A surface rich in tyrosines, with acidic and basic side chains close by, posed a mixed chemical problem: a binder had to cover aromatic rings while leaving their hydroxyls and the neighboring charges with partners or water. The target was a glutaredoxin from Eubacteriales. All structures, and whether each swap helped or hurt binding, came from computation and were not checked by experiment.

Target sequence: MEIILFEYPGCPYCRQAERIIKQLKEEHPEYQNIEITVIDEVEHPEIADQYQYYYTPCFFKDRTKLYEADPSWSEGEVKEKLNRMFQELAK

Starting minibinder, 91 residues: GIYLITIYIDGEPVLSIEVRAYTAPEIRAAGREARRELREIFGARSEDREFAFNALYNDIIGALKNRAEDVAFEAALDEDTTVKIRIRRLQ

Backbone model:
């Protein structure tokens, strides 16, 4: 699977998502086989600039955006949306 | 659009940068430029300052994404230091 995650150092939404993803993988063993390539958008702007997104974390499969952080979401909304993404990827 | 981002200390403008912000990559680059200037001015000497710089970064991204005409954001860097960022659309 070619799943890309864009982030930057110290991103609070990225830390939140990391914690939630750990929870989801513990709750759903079928998610543990999903491999994600992490790209630091500050270290690799030449890669990140090829993609259309504003907020991190932002997940893509190829060039299709799967998830983009939104400052207005509650933690519960984040978990629900990340779970939906992982459900689709596990199919 | 073309924007002027001005950084203030104690009500005095200390730096202005003109940024190009038409596309999502350009908006992120503008935010990173402003964040880099904040680190240059104040130093990234604590986790609290890095948290504040990243919060201002997200505010800048939001303002540029939403095509704000003239907005300002403030963050406390410590008990004695407050920074203000003004974002004004030039074009």
């Amino acid at each position: 699977m070619e799943i890309i995650l864009f982030e930057y150092p110290g991103c609070p939404y990225c830390r939140q998502a990391e914690r939630i993803i750990k929870q989801l993988k513990e709750e759903h063993p079928e998610y543990q086989n999903i491999e994600i390539t992490v790209i630091d958008e500050v270290e690799h702007p030449e890669i990140a600039d090829q993609y259309q997104y504003y907020y991190t974390p932002c997940f893509f499969k190829d060039r299709t955006k799967l998830y983009e952080a939104d400052p207005s979401w509650s933690e519960g909304e984040v978990k629900e949306k990340l779970n939906r993404m992982f459900q689709e990827l596990a199919k | 659009g073309i924007y002027l981002i001005t950084i203030y200390i104690d009500g005095e403008p200390v730096l202005s940068i003109e940024v190009r912000a038409y596309t999502a990559p350009e908006i992120r680059a503008a935010g990173r430029e402003a964040r880099r200037e904040l680190r240059e001015i104040f130093g990234a000497r604590s986790e609290d300052r890095e948290f504040a710089f990243n919060a201002l970064y997200n505010d800048i991204i939001g303002a540029l994404k939403n095509r704000a005409e003239d907005v300002a954001f403030e963050a406390a860097l410590d008990e004695d230091t407050t920074v203000k960022i003004r974002i004004r659309r030039l074009q």

The binder met the target with two helices. On the first, Ala24, Pro25, Ile27 and Arg28 lay around target Asp49 and Tyr54, and Arg35 reached target Tyr8. On the second, Asn54 and Tyr57 met target Tyr8, while Ile61 and Lys65 rested against target Tyr54.

The first candidate, R28Y/R35P, was strongly disfavored by the calculation. Binder Arg28 had formed salt bridges with target Glu41 and Asp49 and hydrogen bonds to the target backbone at Ala48 and Tyr53. The variant could not be placed reliably on the target. Tyrosine lacks the charge for those bridges, and proline at 35 may have distorted the first helix, so either swap could have been responsible.

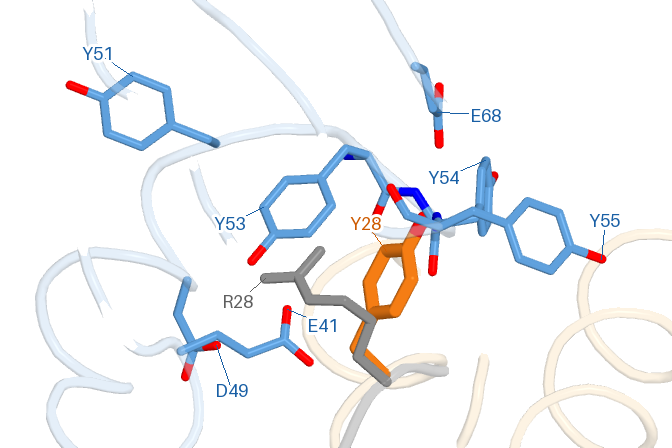
R28Y is overlaid on the earlier pose near target Glu41, Asp49 and Tyr53, with the old side chain gray, the new one orange and target residues blue. Throughout, dashed lines are the polar contacts of just the one model drawn; a bond that most other predictions lack is treated as absent in the text.

P25E/K65M ranked far lower than the starting design. Binder Pro25 had rested on target Asp49, and binder Lys65 on target Tyr54, but no dependable binding mode emerged after the swaps. Glutamate may have been repelled by the aspartate, while methionine removed a positive charge beside an aromatic ring.

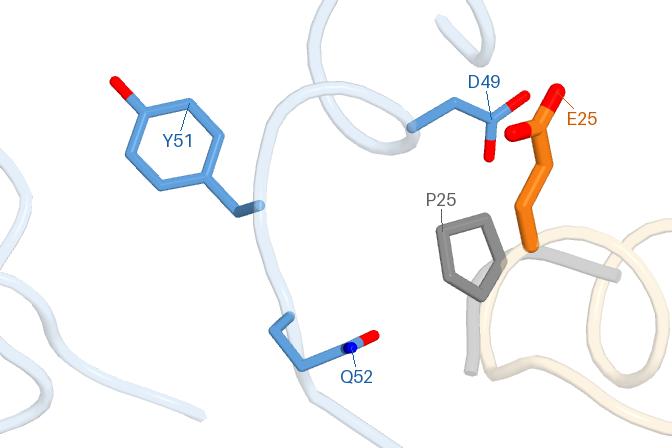
P25E is shown with target Asp49, Tyr51 and Gln52.

I27R/K65R was predicted to weaken binding greatly. Both original side chains had touched target Tyr54, one from each helix, and the new complex was too uncertain to interpret. Two arginines around one ring may have crowded or repelled each other.

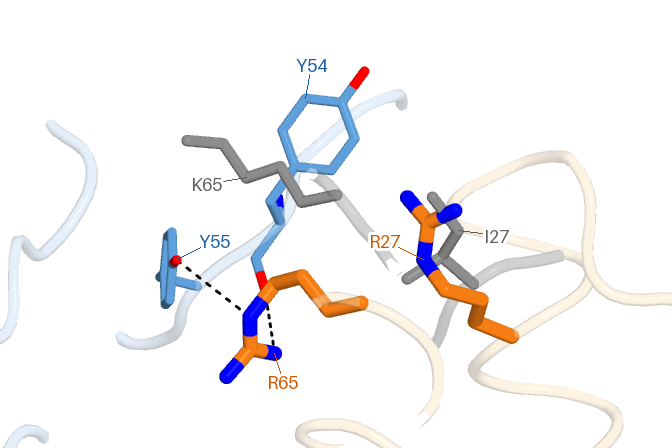
I27R and K65R appear beside target Tyr54 and Tyr55.

With D59F/E79D, the binder was predicted to bind much more weakly. Neither position, in the second helix and a loop respectively, held a lasting target contact before or after. Elsewhere, binder Phe51 and Asn54 gained contact with target Pro12, and Asn54 hydrogen-bonded to target Tyr8, whose packing with binder Tyr57 was lost. These shifts did not clearly explain so large a drop.

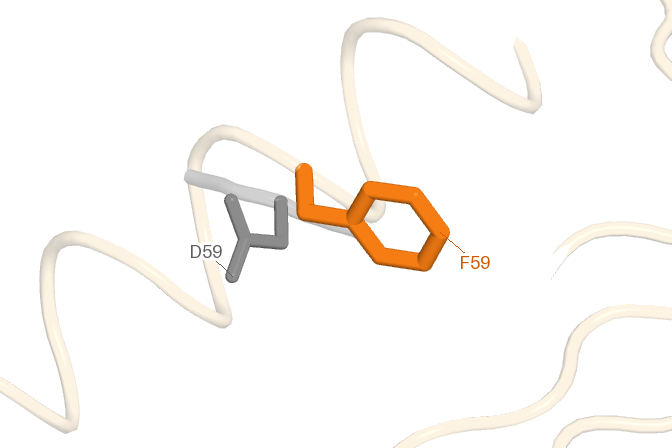
D59F is shown with no target residue near enough to draw.

S46E/E50D ranked lower than the starting design. Binder loop position 46 and second-helix position 50 made no consistent target contact in either form. Binder Asn54 gained packing against target Pro12, which left the decline unexplained.

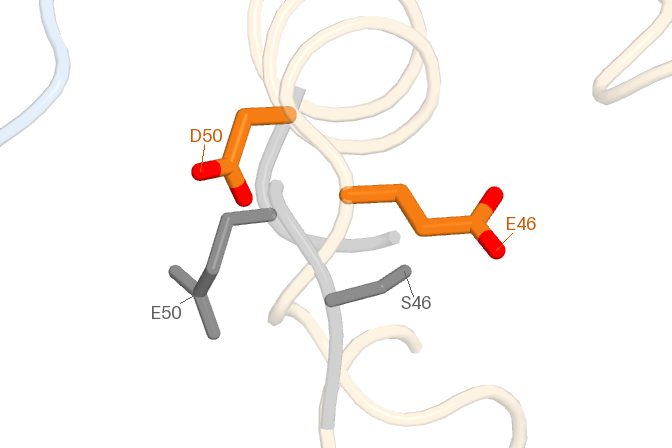
S46E and E50D are shown with no target residue in drawing range.

A24R/N58L was predicted to impair binding severely. Binder Ala24 had fitted against target Gln52 and Tyr54, while binder Asn58 had only grazed target Tyr8, Tyr13 and Tyr55. The variant's placement was unresolved. Arginine may have been too large for the alanine's space, although losing the polar amide at 58 could also have mattered.

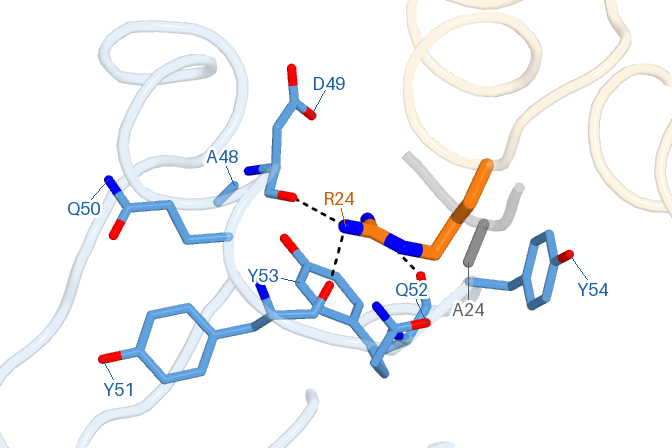
A24R is shown along the target stretch from Ala48 to Tyr54.

The single swap E50L was heavily disfavored by the calculation. Neither side chain engaged the target steadily. Binder Glu47 gained a salt bridge with target Arg15 and binder Phe51 met target Pro12, while binder Ala24 lost contact with target Gln52. The contacts offered no clear reason for the size of the loss.

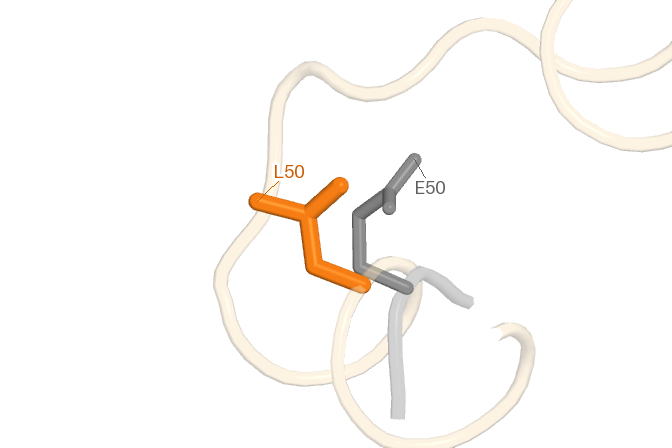
E50L appears without target residues, none being close enough to draw.

R32K/K65M ranked far lower than the starting design. Binder Arg32, on the first helix, had brushed target Val42, Pro45 and Asp49, and the variant gave no trustworthy complex. Because lysine preserved the charge at 32, suspicion fell on the change beside target Tyr54, though K65M was never tested alone.

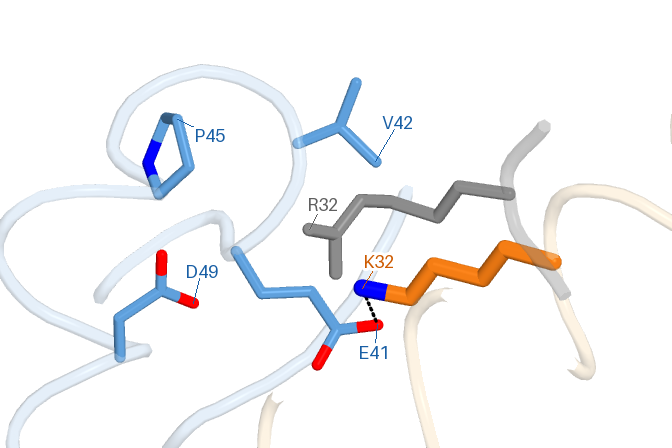
R32K is shown near target Glu41, Val42, Pro45 and Asp49.

R28V/K65Y was predicted to bind far more weakly. No reliable arrangement replaced the old contacts. A short, neutral valine could hardly have bridged target Glu41 and Asp49 as binder Arg28 had, and tyrosine at 65 may have fitted against target Tyr54 less readily than flexible lysine.

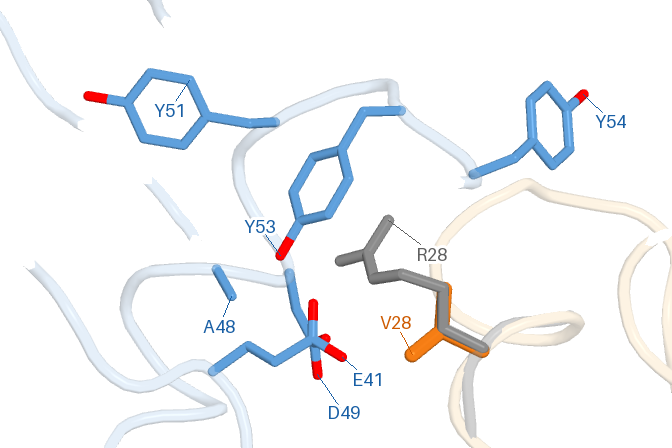
R28V is overlaid on the earlier pose among target Glu41, Ala48, Asp49 and Tyr53.

The calculation strongly disfavored R28E/N54I. In the old arrangement, glutamate would have faced the target carboxylates of Glu41 and Asp49, making repulsion likely. Binder Asn54 had hydrogen-bonded to the backbone of target Gly10, which an isoleucine side chain cannot do. The variant's position was uncertain, and the two effects were not separated.

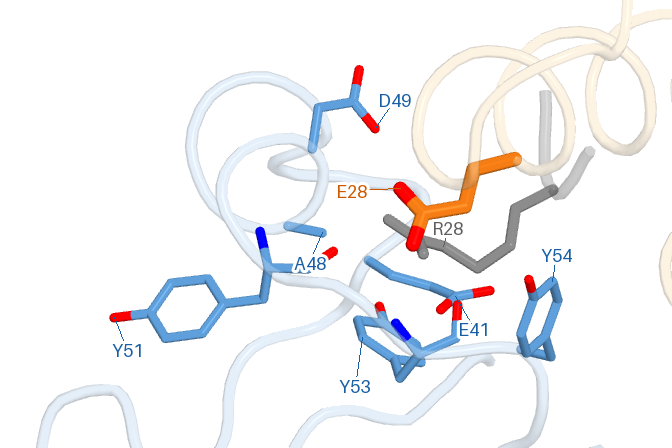
R28E is overlaid on the earlier pose beside target Glu41, Asp49 and Tyr53.

A24Y/G62A was predicted to weaken binding sharply. Both swaps enlarged small binder residues, Ala24 against target Gln52 and Tyr54, and Gly62 at the edge of target Tyr55. Crowding was a plausible cause, but there was no credible model of the complex in which to check it.

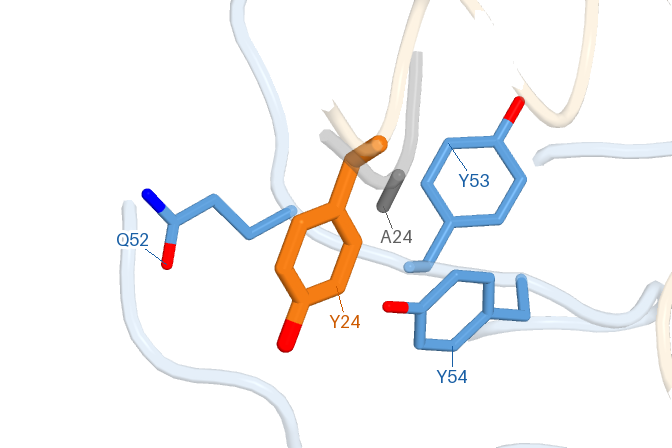
A24Y is shown with target Gln52, Tyr53 and Tyr54.

A24N/R35F ranked much lower than the starting design, still the best design so far. Its binding geometry remained unsettled. Asparagine added bulk and polarity near target Tyr54, and phenylalanine replaced a flexible, charged chain that had lain on target Tyr8. Either might have spoiled the fit.

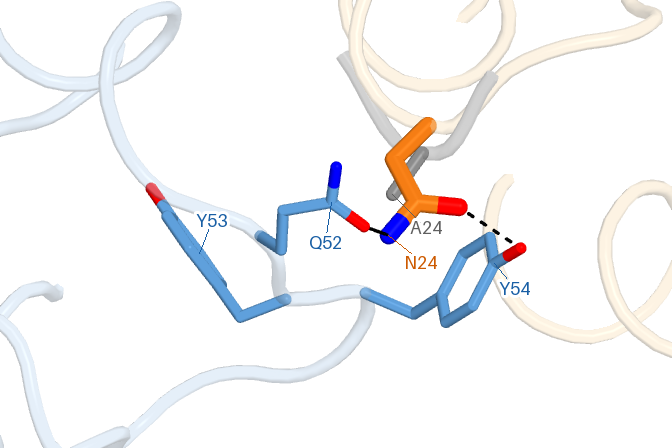
A24N is shown next to target Gln52, Tyr53 and Tyr54.

D10N/A55E was predicted to strengthen binding. On the second helix, Ala55 had made no lasting contact, whereas the longer Glu55 hydrogen-bonded to target Tyr13, a natural pairing of carboxylate and phenol. Binder loop position 10 stayed out of the interface, so A55E was the likelier contributor, though it was not isolated. Binder Phe51 also met target Pro12, as it had in some disfavored candidates. Both swaps were carried forward.

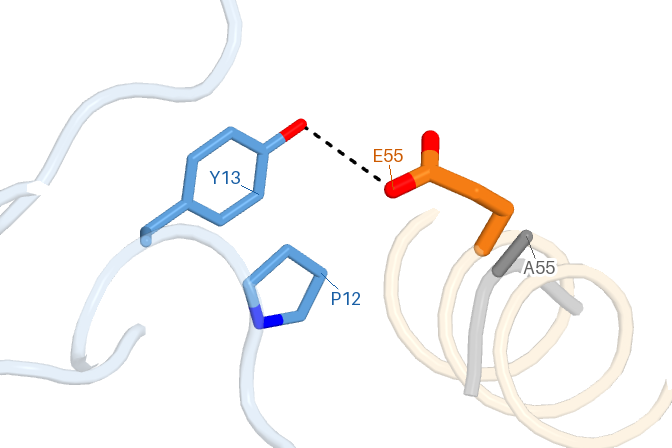
A55E is shown with target Pro12 and Tyr13.

K65L, made on that new background, was predicted to impair binding greatly. Binder Lys65 had lain against target Tyr54, and this swap alone left the complex without a reliable geometry. A hydrophobic side chain was apparently not enough: lysine's reach, its charge near the ring, or both probably mattered. Lys65 was retained.

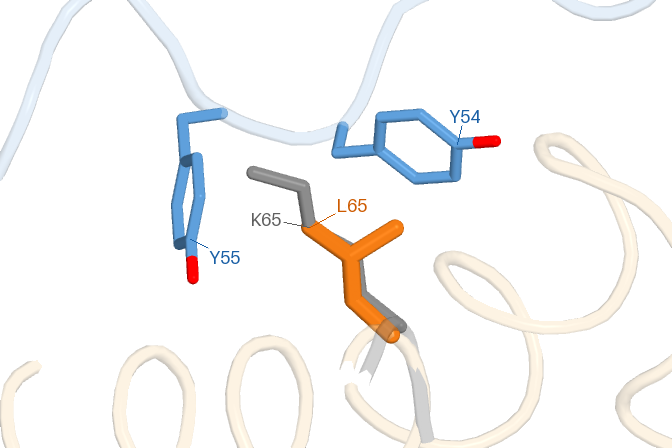
K65L is shown beside target Tyr54 and Tyr55.

F51D ranked higher than the best design so far. Binder Phe51, on the second helix, had leaned on target Pro12, whereas Asp51 formed a salt bridge with target Arg15. A complementary charge seemed to suit this basic spot better than a large nonpolar ring, and the swap was kept.

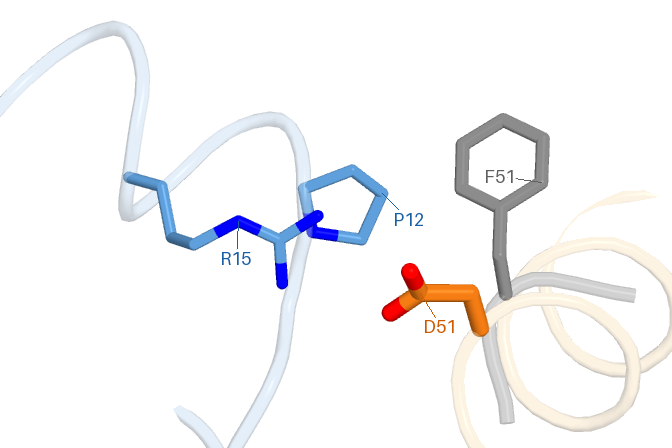
F51D is shown with target Pro12 and Arg15.

N54S/Y57R was favored by the calculation over the design carrying F51D, and both swaps were kept. Binder Ser54 preserved the hydrogen bond to the target Gly10 backbone, hydrogen-bonded to target Tyr8 and packed against target Pro12. Binder Arg57 lay on target Tyr8 as the tyrosine had, and added a salt bridge with target Glu41. Either the smaller polar residue or the new charge pair could have helped.

Other binder residues adjusted too. Pro25 met target Gln52, Arg32 met target Val42, and Arg28 gained a hydrogen bond to target Tyr53 while losing its packing on target Tyr54. A hydrogen bond from the binder Gly62 backbone to target Tyr55 was also lost.

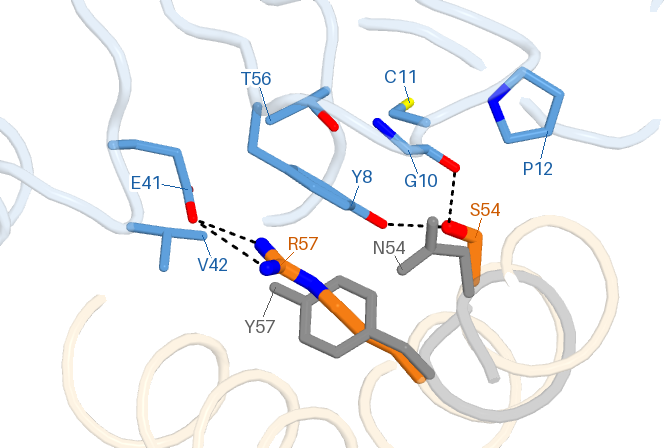
N54S and Y57R are shown among target Tyr8, Gly10, Pro12 and Glu41.

The best design overall combined D10N/F51D/N54S/A55E/Y57R. It ranked far higher than the start, and its interface was modelled with confidence.

Final sequence: GIYLITIYINGEPVLSIEVRAYTAPEIRAAGREARRELREIFGARSEDREDAFSELRNDIIGALKNRAEDVAFEAALDEDTTVKIRIRRLQ

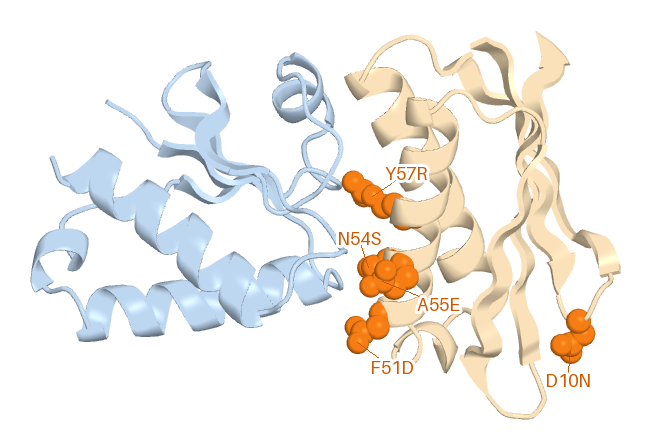
The whole final complex is shown with the target pale blue, the binder pale orange and side chains that differ from the start as orange spheres.

The predictions favored a binder that covered the target's tyrosines and matched the charges around them. On the first helix, that meant Arg28 against target Glu41, Asp49 and the nearby backbone, with Arg32 also pairing with Asp49 and Arg35 lying on target Tyr8. Target Tyr54 was enclosed by the binder's small Ala24, nonpolar Ile27 and Ile61, and long, positive Lys65. Of these, only Lys65 was probed alone. The second helix also did best with carboxylates at 51 and 55 for target Arg15 and Tyr13, a small hydrogen-bonding residue at 54 for target Tyr8 and Gly10, and arginine at 57 for target Tyr8 and Glu41.

The calculation disfavored candidates that removed the positive charge at binder position 28, enlarged 24, or replaced Arg35 or Lys65. Swaps without steady target contact, notably at binder Glu50, could also carry a predicted cost, even when new contacts appeared elsewhere.